Interviewer: The target is aminoacrylate peracid reductase RutC, from bacteria.

Its sequence is: MARPVRVGNLVEVSGTAAADEQGNILGGDDYYEQTKAALRIIGEGLGQLGAFLEHVVRTRVYLRDPGRWEDAGRAHGEVFGQIRPANTIVGVAGFVDPRILVEVEATAVVEES

The starting antibody Fv, with heavy chain (HC) and light chain (LC) each numbered sequentially, is: VH: EVQLVESGGGLVQPGGSLRLSCAASEFISSSYAMSWVRQAPGKGLEWVSVIAPGDTTYYADSVKGRFTISRDSSKNTLYLQMNSLRAEDTAVYYCARLEDGYYFYYWGQGTLVTVSS VL: DIQMTQPPSPLFASVGDRVTITCRASQSIAFFLAWYQQKPGKAPKLLIYKIDDLASGVPSRFSGSGSETEFTLTISSLQPDDFATYYCQQYLIMPYTFGQGTKVEIK

Backbone model:
């Protein structure tokens, strides 16, 4: 589950894996599918605090295998191609659950209206 | 179980004002993003406004500056204050609850607003 | 703004027909697509969200497909209850926008 925190107009979403409430991994052994699911979960978490994906200014994509960056990047681009947050994709030594291939964190800033 | 009941529609002259209400039951409306969506007679659906948890508000350009979405958590009621009404604001106005902050899962029955001289 | 385009209405069909309704977005909306059904004098009803997830209580004859900019709602075997207007809607970027609607009429 995504765990967002809001202070004023700033919303921070902690590292989010493609996992449901029961701990099942969404998207199987597929970097593209796991990235899509993680971004969906981030969007849901943002909405709970009055922000939306269009307010995201920063993403970080953590990969078990950085060689798979194109699959994760494709999923990211499908969601953020018009929003264009600052993005970083990096490889990590691993995640607490070995089935997790990708984690994503995000920062959103809600517009002053 | 979830129920949304709109009220406050009616006939008003151009330049006039109306306040729509949407009474919510079986859920706490301040915990959800709530929205107004309108439909002109014989036409399609047009998103009007949303109020998100934490009371951040967003508006379609066509109503920005004229309409104000709000809610009163003590009455579990959503409002749309409509000022400077124009003929093109004539529509059935639906209240809706967004799920996951995004799509319109529950809808009220609608209330008709007619703006005519 | 993201424009959602549906083909011209009405679409005439008979009970038992396979009906497909298409929807095109003016730019990528990823998987942030919903379909609604509306009957005269009634509020819209959510059928599908996230391109292909059925809302609660929606019969399995309804399905969705597509990605990014091109989407399809399919009714595998049209039933009398399915004569209605169908709207697609994007919910990635505000303003949330709907297609013009596709009315399915009996022929």
């Amino acid at each position: 589950m995504a765990r967002p925190v809001r202070v004023g107009n700033l919303v921070e979403v902690s590292g989010t894996a493609a996992a449901d409430e029961q701990g099942n991994i969404l998207g199987g052994d597929d970097y593209y599918e796991q990235t899509k699911a993680a971004l969906r979960i981030i969007g849901e978490g943002l909405g709970q605090l009055g922000a939306f994906l269009e307010h995201v200014v920063r993403t970080r994509v953590y990969l078990r295998d950085p060689g798979r960056w194109e699959d994760a990047g494709r999923a990211h681009g499908e969601v953020f191609g018009q929003i264009r947050p600052a993005n970083t994709i990096v490889g990590v030594a691993g995640f607490v659950d070995p089935r997790i291939l990708v984690e994503v964190e995000a920062t959103a800033v809600v517009e002053e209206s | 179980e979830v129920q949304l009941v709109e009220s406050g529609g009616g006939l008003v002259q151009p330049g006039g004002s109306l306040r729509l209400s949407c009474a919510a039951s079986e859920f706490i409306s301040s915990s959800y993003a709530m929205s107004w969506v309108r439909q002109a007679p014989g036409k399609g659906l047009e998103w009007v406004s949303v109020i998100a948890p934490g009371d951040t508000t967003y508006y379609a350009d066509s109503v920005k500056g004229r309409f104000t979405i709000s809610r009163d958590s003590s009455k579990n009621t959503l409002y749309l204050q409509m000022n400077s009404l124009r003929a093109e604001d004539t529509a059935v106005y639906y209240c809706a609850r967004l799920e996951d902050g995004y799509y319109f899962y529950y809808w009220g029955q609608g209330t008709l607003v007619t703006v005519s001289s | 703004d993201i424009q959602m385009t549906q083909p011209p209405s009405p679409l005439f069909a008979s009970v038992g027909d396979r009906v497909t309704i298409t929807c095109r977005a003016s730019q990528s909306i990823a998987f942030f697509l919903a379909w609604y059904q509306q009957k005269p004098g009634k509020a819209p009803k959510l059928l599908i969200y996230k391109i292909d997830d059925l809302a609660s209580g929606v019969p399995s004859r309804f399905s969705g497909s597509g990605s990014e900019t091109e989407f399809t709602l399919t009714i595998s075997s049209l039933q009398p209850d399915d004569f209605a207007t169908y709207y697609c809607q994007q919910y990635l970027i505000m303003p949330y926008t709907f297609g013009q609607g596709t009315k399915v009429e009996i022929k």

Designer: All structures and binding outcomes here are computed predictions, not measurements.

Interviewer: The first candidate makes LC L92->Q and I93->T. What do the old residues touch?

Designer: L92 grazes target L53, E54 and V79, and I93 rests against target I83. The candidate ranks far worse, with no reliable bound structure. Making both side chains polar may be costly beside this partly hydrophobic patch.

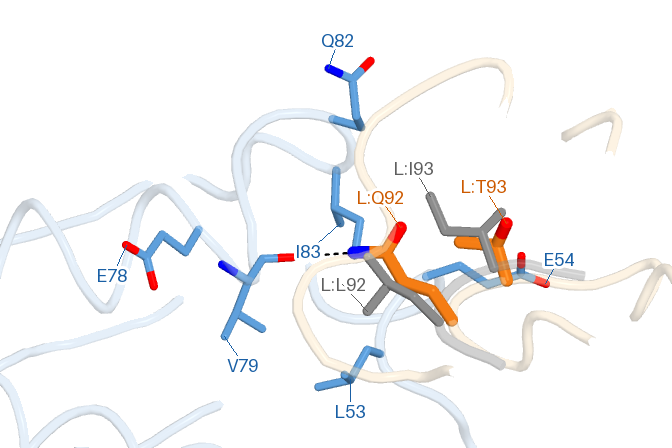
LC L92->Q and I93->T near target L53, V79 and I83, with old side chains gray, new ones orange and target residues blue. Only one of the repeated predictions is pictured each time, with dashes for its possible hydrogen bonds; a bond that most other predictions lack is treated as absent in the text.

Interviewer: What about HC P53->Y with LC M94->F?

Designer: P53 contacts target Q48. M94 lies against target F52 and E54, and its backbone hydrogen-bonds to E54. This is a far poorer predicted binder that cannot be placed confidently. Either new ring might be too bulky.

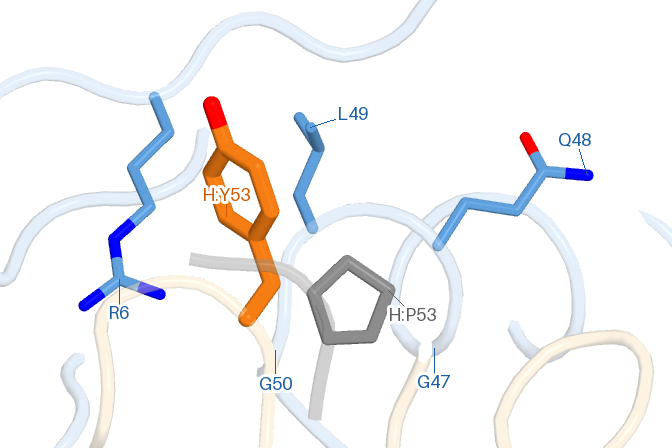
HC P53->Y near target Q48, L49 and G50.

Interviewer: And LC I93->T alone, at the contact with target I83?

Designer: It ranks worse. Threonine still reaches I83, and HC T57 gains a backbone hydrogen bond to target S113, but LC S28 loses its bond to the target E78 backbone. A smaller, more polar side chain probably covers I83 less well.

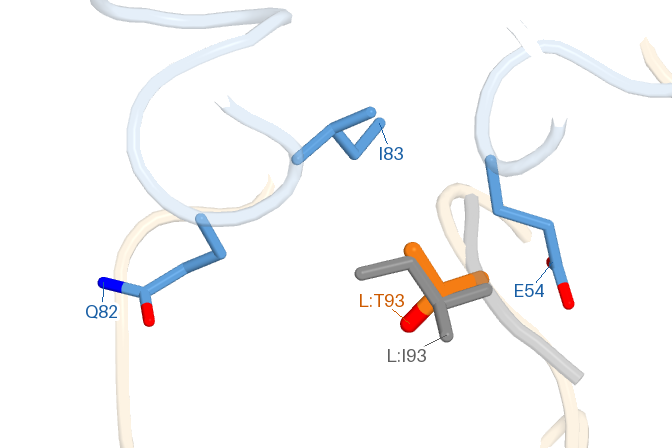
LC I93->T near target E54, Q82 and I83.

Interviewer: Next come HC E99->G, HC Y102->G and LC F32->Y.

Designer: E99 has no steady partner. Y102 sits against target G43 and F52 and hydrogen-bonds to the backbone of G43 and L53. F32 meets target L53 and V79. The prediction puts this far behind, without a dependable complex. Removing the Y102 side chain is a plausible cause, though added loop flexibility or a hydroxyl in a hydrophobic contact could also matter.

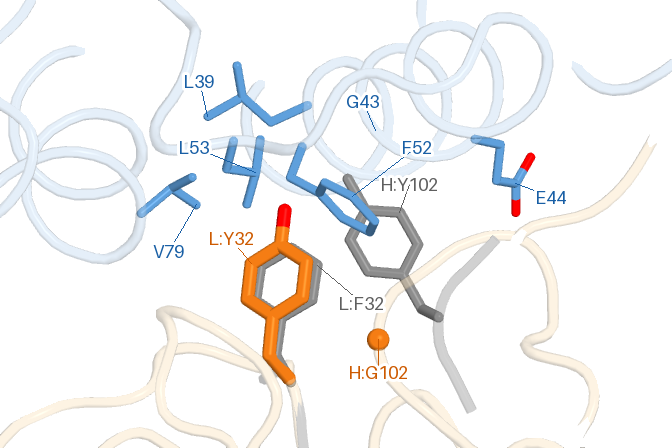
HC Y102->G and LC F32->Y near target G43, F52, L53 and V79.

Interviewer: How do HC A52->N, LC K50->L and LC Y96->K fare?

Designer: A52 nestles against target G50, K50 touches the likewise positive target R40, and Y96 brushes target F52. Together the edits are expected to hurt badly, and no convincing arrangement emerges. Asparagine might crowd G50, or lysine might be poorly accommodated beside F52.

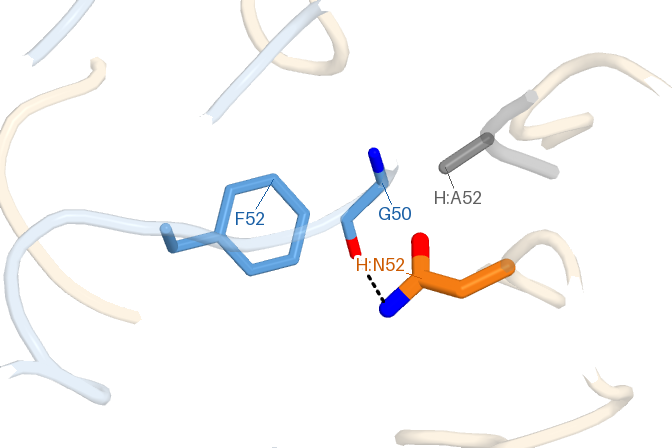
HC A52->N near target G50 and F52.

Interviewer: What happens with LC A30->Y?

Designer: The alanine fits against target E78 and V79. This single edit ranks far worse, leaving the binding geometry uncertain. I infer that the loop runs too close to the target helix to admit a large ring.

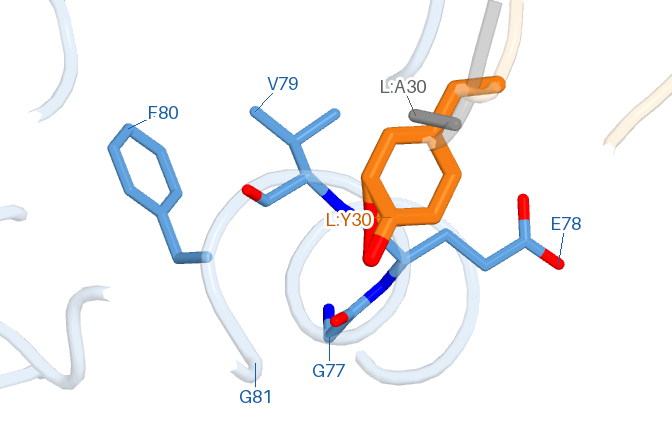
LC A30->Y near target E78 and V79.

Interviewer: And HC Y58->V?

Designer: Y58 leans on target F52 and H55 and hydrogen-bonds to the target G50 backbone. The candidate is a poorer predicted binder. Valine makes no lasting contact, and LC S28 loses its bond to target E78. HC V50, HC P53 and LC I93 pick up contacts, but these apparently cannot replace the ring's reach.

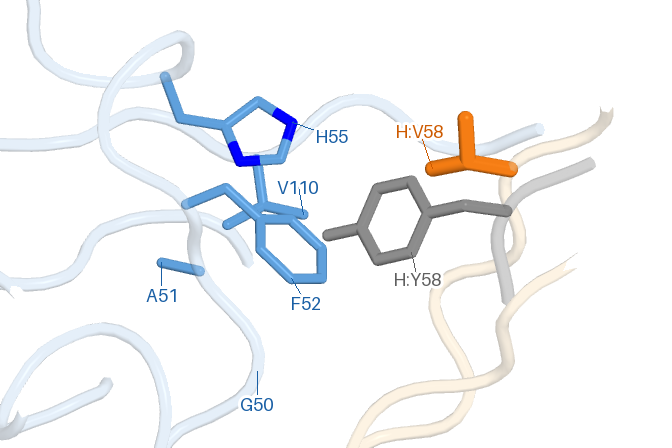
HC Y58->V near target G50, F52 and H55.

Interviewer: Suppose HC Y102->V is paired with LC I93->V.

Designer: Y102 supplies its ring and hydrogen bonds around target G43, F52 and L53, while I93 covers target I83. The pair comes out far behind in the prediction, with no trustworthy placement. Both side chains shrink, and losing the tyrosine is again a suspect, though unproven.

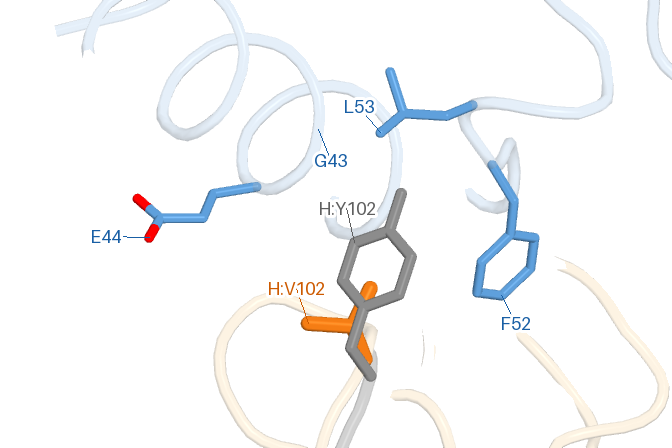
HC Y102->V near target G43, F52 and L53.

Interviewer: What does HC P53->V do to the position facing target Q48?

Designer: It ranks better and becomes the incumbent. Valine contacts target L49 instead, and its hydrophobic branches probably suit that spot. HC Y58 loses its hydrogen bond to target G50, so that bond seems dispensable.

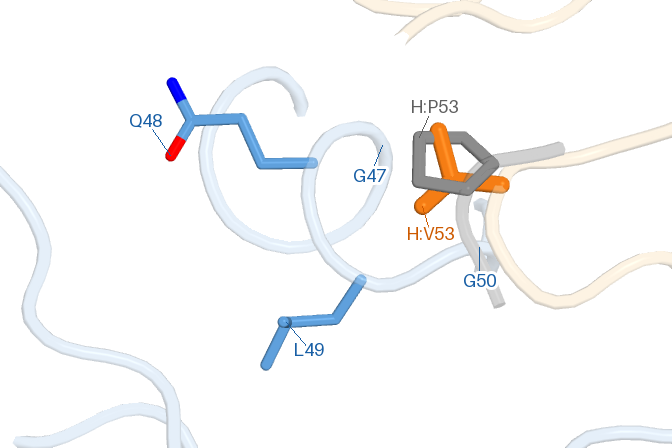
HC P53->V near target Q48 and L49.

Interviewer: On that incumbent, what about LC L92->R and I93->K?

Designer: L92 lightly touches target L53, E54, E78 and V79, and I93 still meets target I83. The result is a far poorer predicted binder with no settled complex. Despite the nearby glutamates, long charged side chains probably suit the hydrophobic residues here badly.

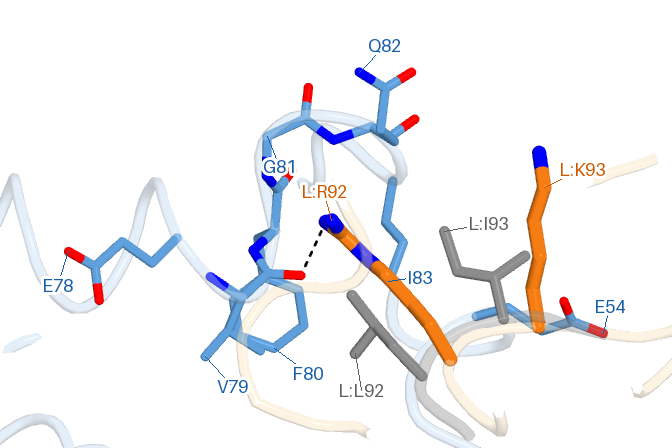
LC L92->R and I93->K near target E54, E78, V79 and I83.

Interviewer: Now take LC K50->Y with LC M94->K.

Designer: K50 presses against target R40, positive against positive. M94 contacts target F52 and E54, with a backbone hydrogen bond to E54. This ranks far better, and both edits carry forward. Y50 lies against target R40 and E44, while K94 keeps methionine's contacts and adds a salt bridge to E54. LC D53 also gains a salt bridge to R40, and HC Y102 a hydrogen bond to the target G43 backbone. Better charge matching likely explains it, though I cannot divide the credit between the edits.

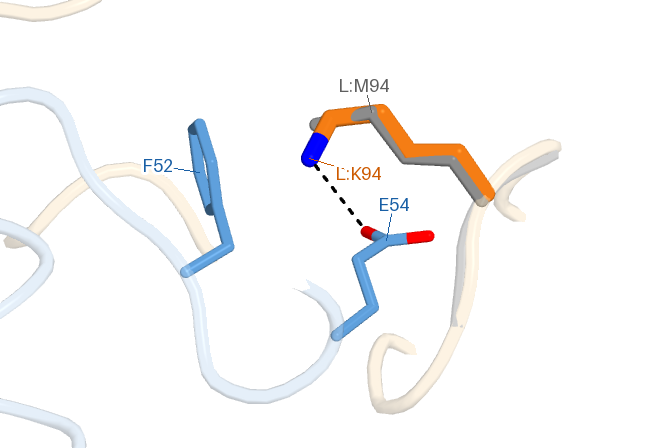
LC M94->K near target F52 and E54.

Interviewer: How about LC Y49->S, L92->F and Y96->W?

Designer: All the old contacts are light: Y49 with target R40, L92 with target L53, E54 and V79, and Y96 with target F52. The candidate comes out behind in the prediction. S49 loses touch, F92 meets target V79 and I83, and W96 settles against F52. LC Q27 gains a hydrogen bond to target Q82, but LC S28 and A30 lose contacts with target E78, and LC F32 loses V79. The larger F92 may displace that neighboring loop.

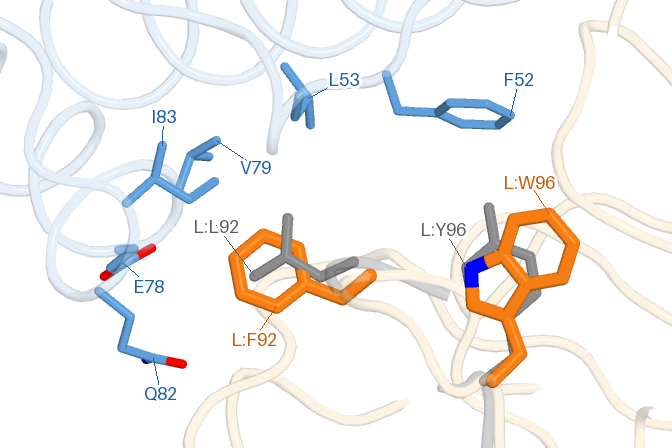
LC L92->F and Y96->W near target F52, V79 and I83.

Interviewer: What of HC S29->I, HC T56->N and LC I93->L?

Designer: S29 has no consistent contact, T56 touches target V110 and E112, and I93 touches target I83. The ranking is about level, so the incumbent stays. I29 remains out of contact, N56 hydrogen-bonds to the target E111 backbone, and L93 reaches target E54 and Q82 as well as I83. These new contacts bring no evident net gain.

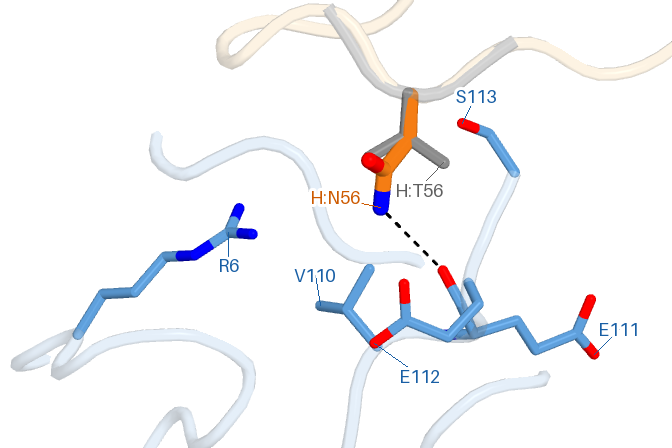
HC T56->N near target V110, E111 and E112.

Interviewer: Consider HC Y102->N, LC Y50->K and LC I93->V.

Designer: Y102 contacts target G43 and F52 and bonds to the G43 and L53 backbone. Y50 covers target R40 and E44, and I93 meets target I83. The candidate ranks far worse. N102 only skims G43, and V93 touches target E54 instead of I83. K50 forms a salt bridge with E44 but again sits beside R40, which loses its bridge to LC D53. Lost packing and renewed repulsion could both contribute.

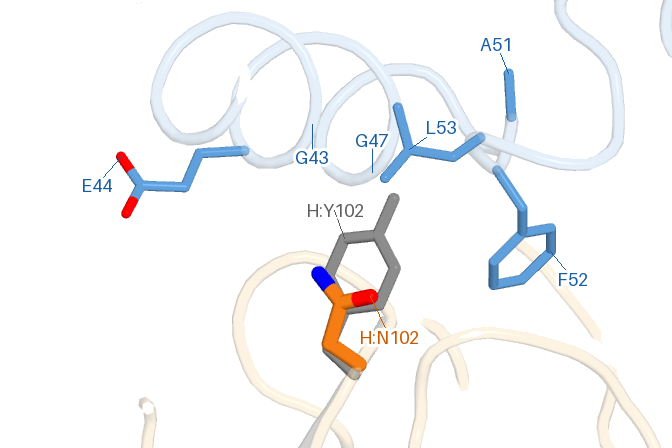
HC Y102->N near target G43, F52 and L53.

Interviewer: And HC T56->N with LC I93->L and LC Y96->W?

Designer: T56 contacts target V110 and E112, I93 contacts target I83, and Y96 just reaches target F52. This is a better predicted binder and becomes the incumbent. N56 only brushes target R6, V110 and E111, L93 spans target E54, Q82 and I83, and W96 rests against F52. HC D100 gains contact with target Q48 and escapes a close like-charge pairing with target E44. HC Y102 gains target G47 and bonds to the target A51 backbone in place of G43, while HC Y58 loses a hydrogen bond to target H55.

Since N56 and L93 ranked level when combined with HC I29, fuller coverage of F52 by tryptophan is a plausible reason. However, W96 also appeared in a poorer candidate and is never tried alone.

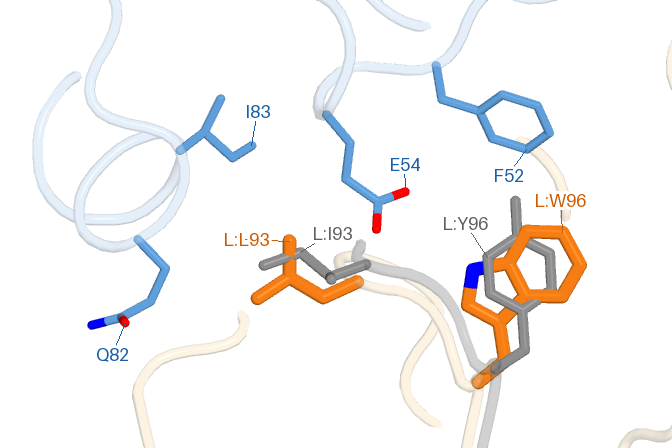
LC I93->L and Y96->W near target F52, E54, Q82 and I83.

Interviewer: Which design is best overall?

Designer: That one, which ranks far better than the start and has a confidently modeled interface. It carries HC P53->V and T56->N, plus LC K50->Y, I93->L, M94->K and Y96->W.

Its sequence is: VH: EVQLVESGGGLVQPGGSLRLSCAASEFISSSYAMSWVRQAPGKGLEWVSVIAVGDNTYYADSVKGRFTISRDSSKNTLYLQMNSLRAEDTAVYYCARLEDGYYFYYWGQGTLVTVSS VL: DIQMTQPPSPLFASVGDRVTITCRASQSIAFFLAWYQQKPGKAPKLLIYYIDDLASGVPSRFSGSGSETEFTLTISSLQPDDFATYYCQQYLLKPWTFGQGTKVEIK

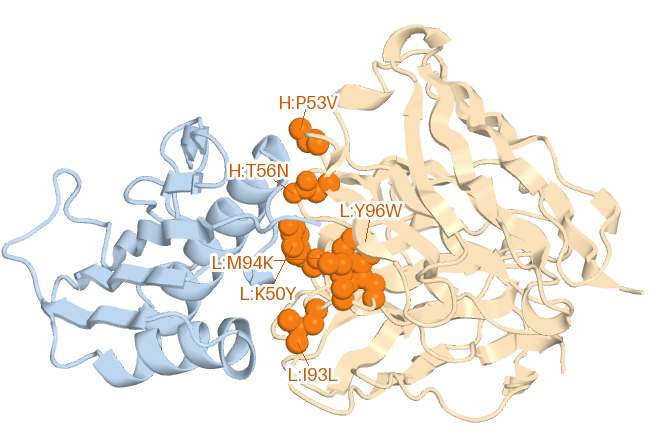
The whole final complex, with the target pale blue, the binder pale orange and side chains that differ from the start as orange spheres.

Interviewer: So what does this target want from a binder?

Designer: The predictions favor surrounding target F52 with aromatic side chains, here HC Y58, HC Y102 and LC W96. Along the adjacent target L49 and G50, they favor compact nonpolar residues, HC V53 and A52. Target L53, V79 and I83 suit hydrophobic partners such as LC F32 and L93, with LC L92 retained and LC F31 covering target K36, L39 and R40. LC A30 is best kept small beside target E78 and V79.

For charge, they favor lysine at LC 94 opposite target E54, and a neutral tyrosine at LC 50 across target R40 and E44, with LC D53 pairing with R40.

They disfavor a large ring at LC 30, valine at HC 58 and threonine at LC 93. On the less direct evidence of combined edits, they also argue against shrinking HC Y102, putting polar or charged side chains at LC 92 and 93, and placing a positive charge against target R40.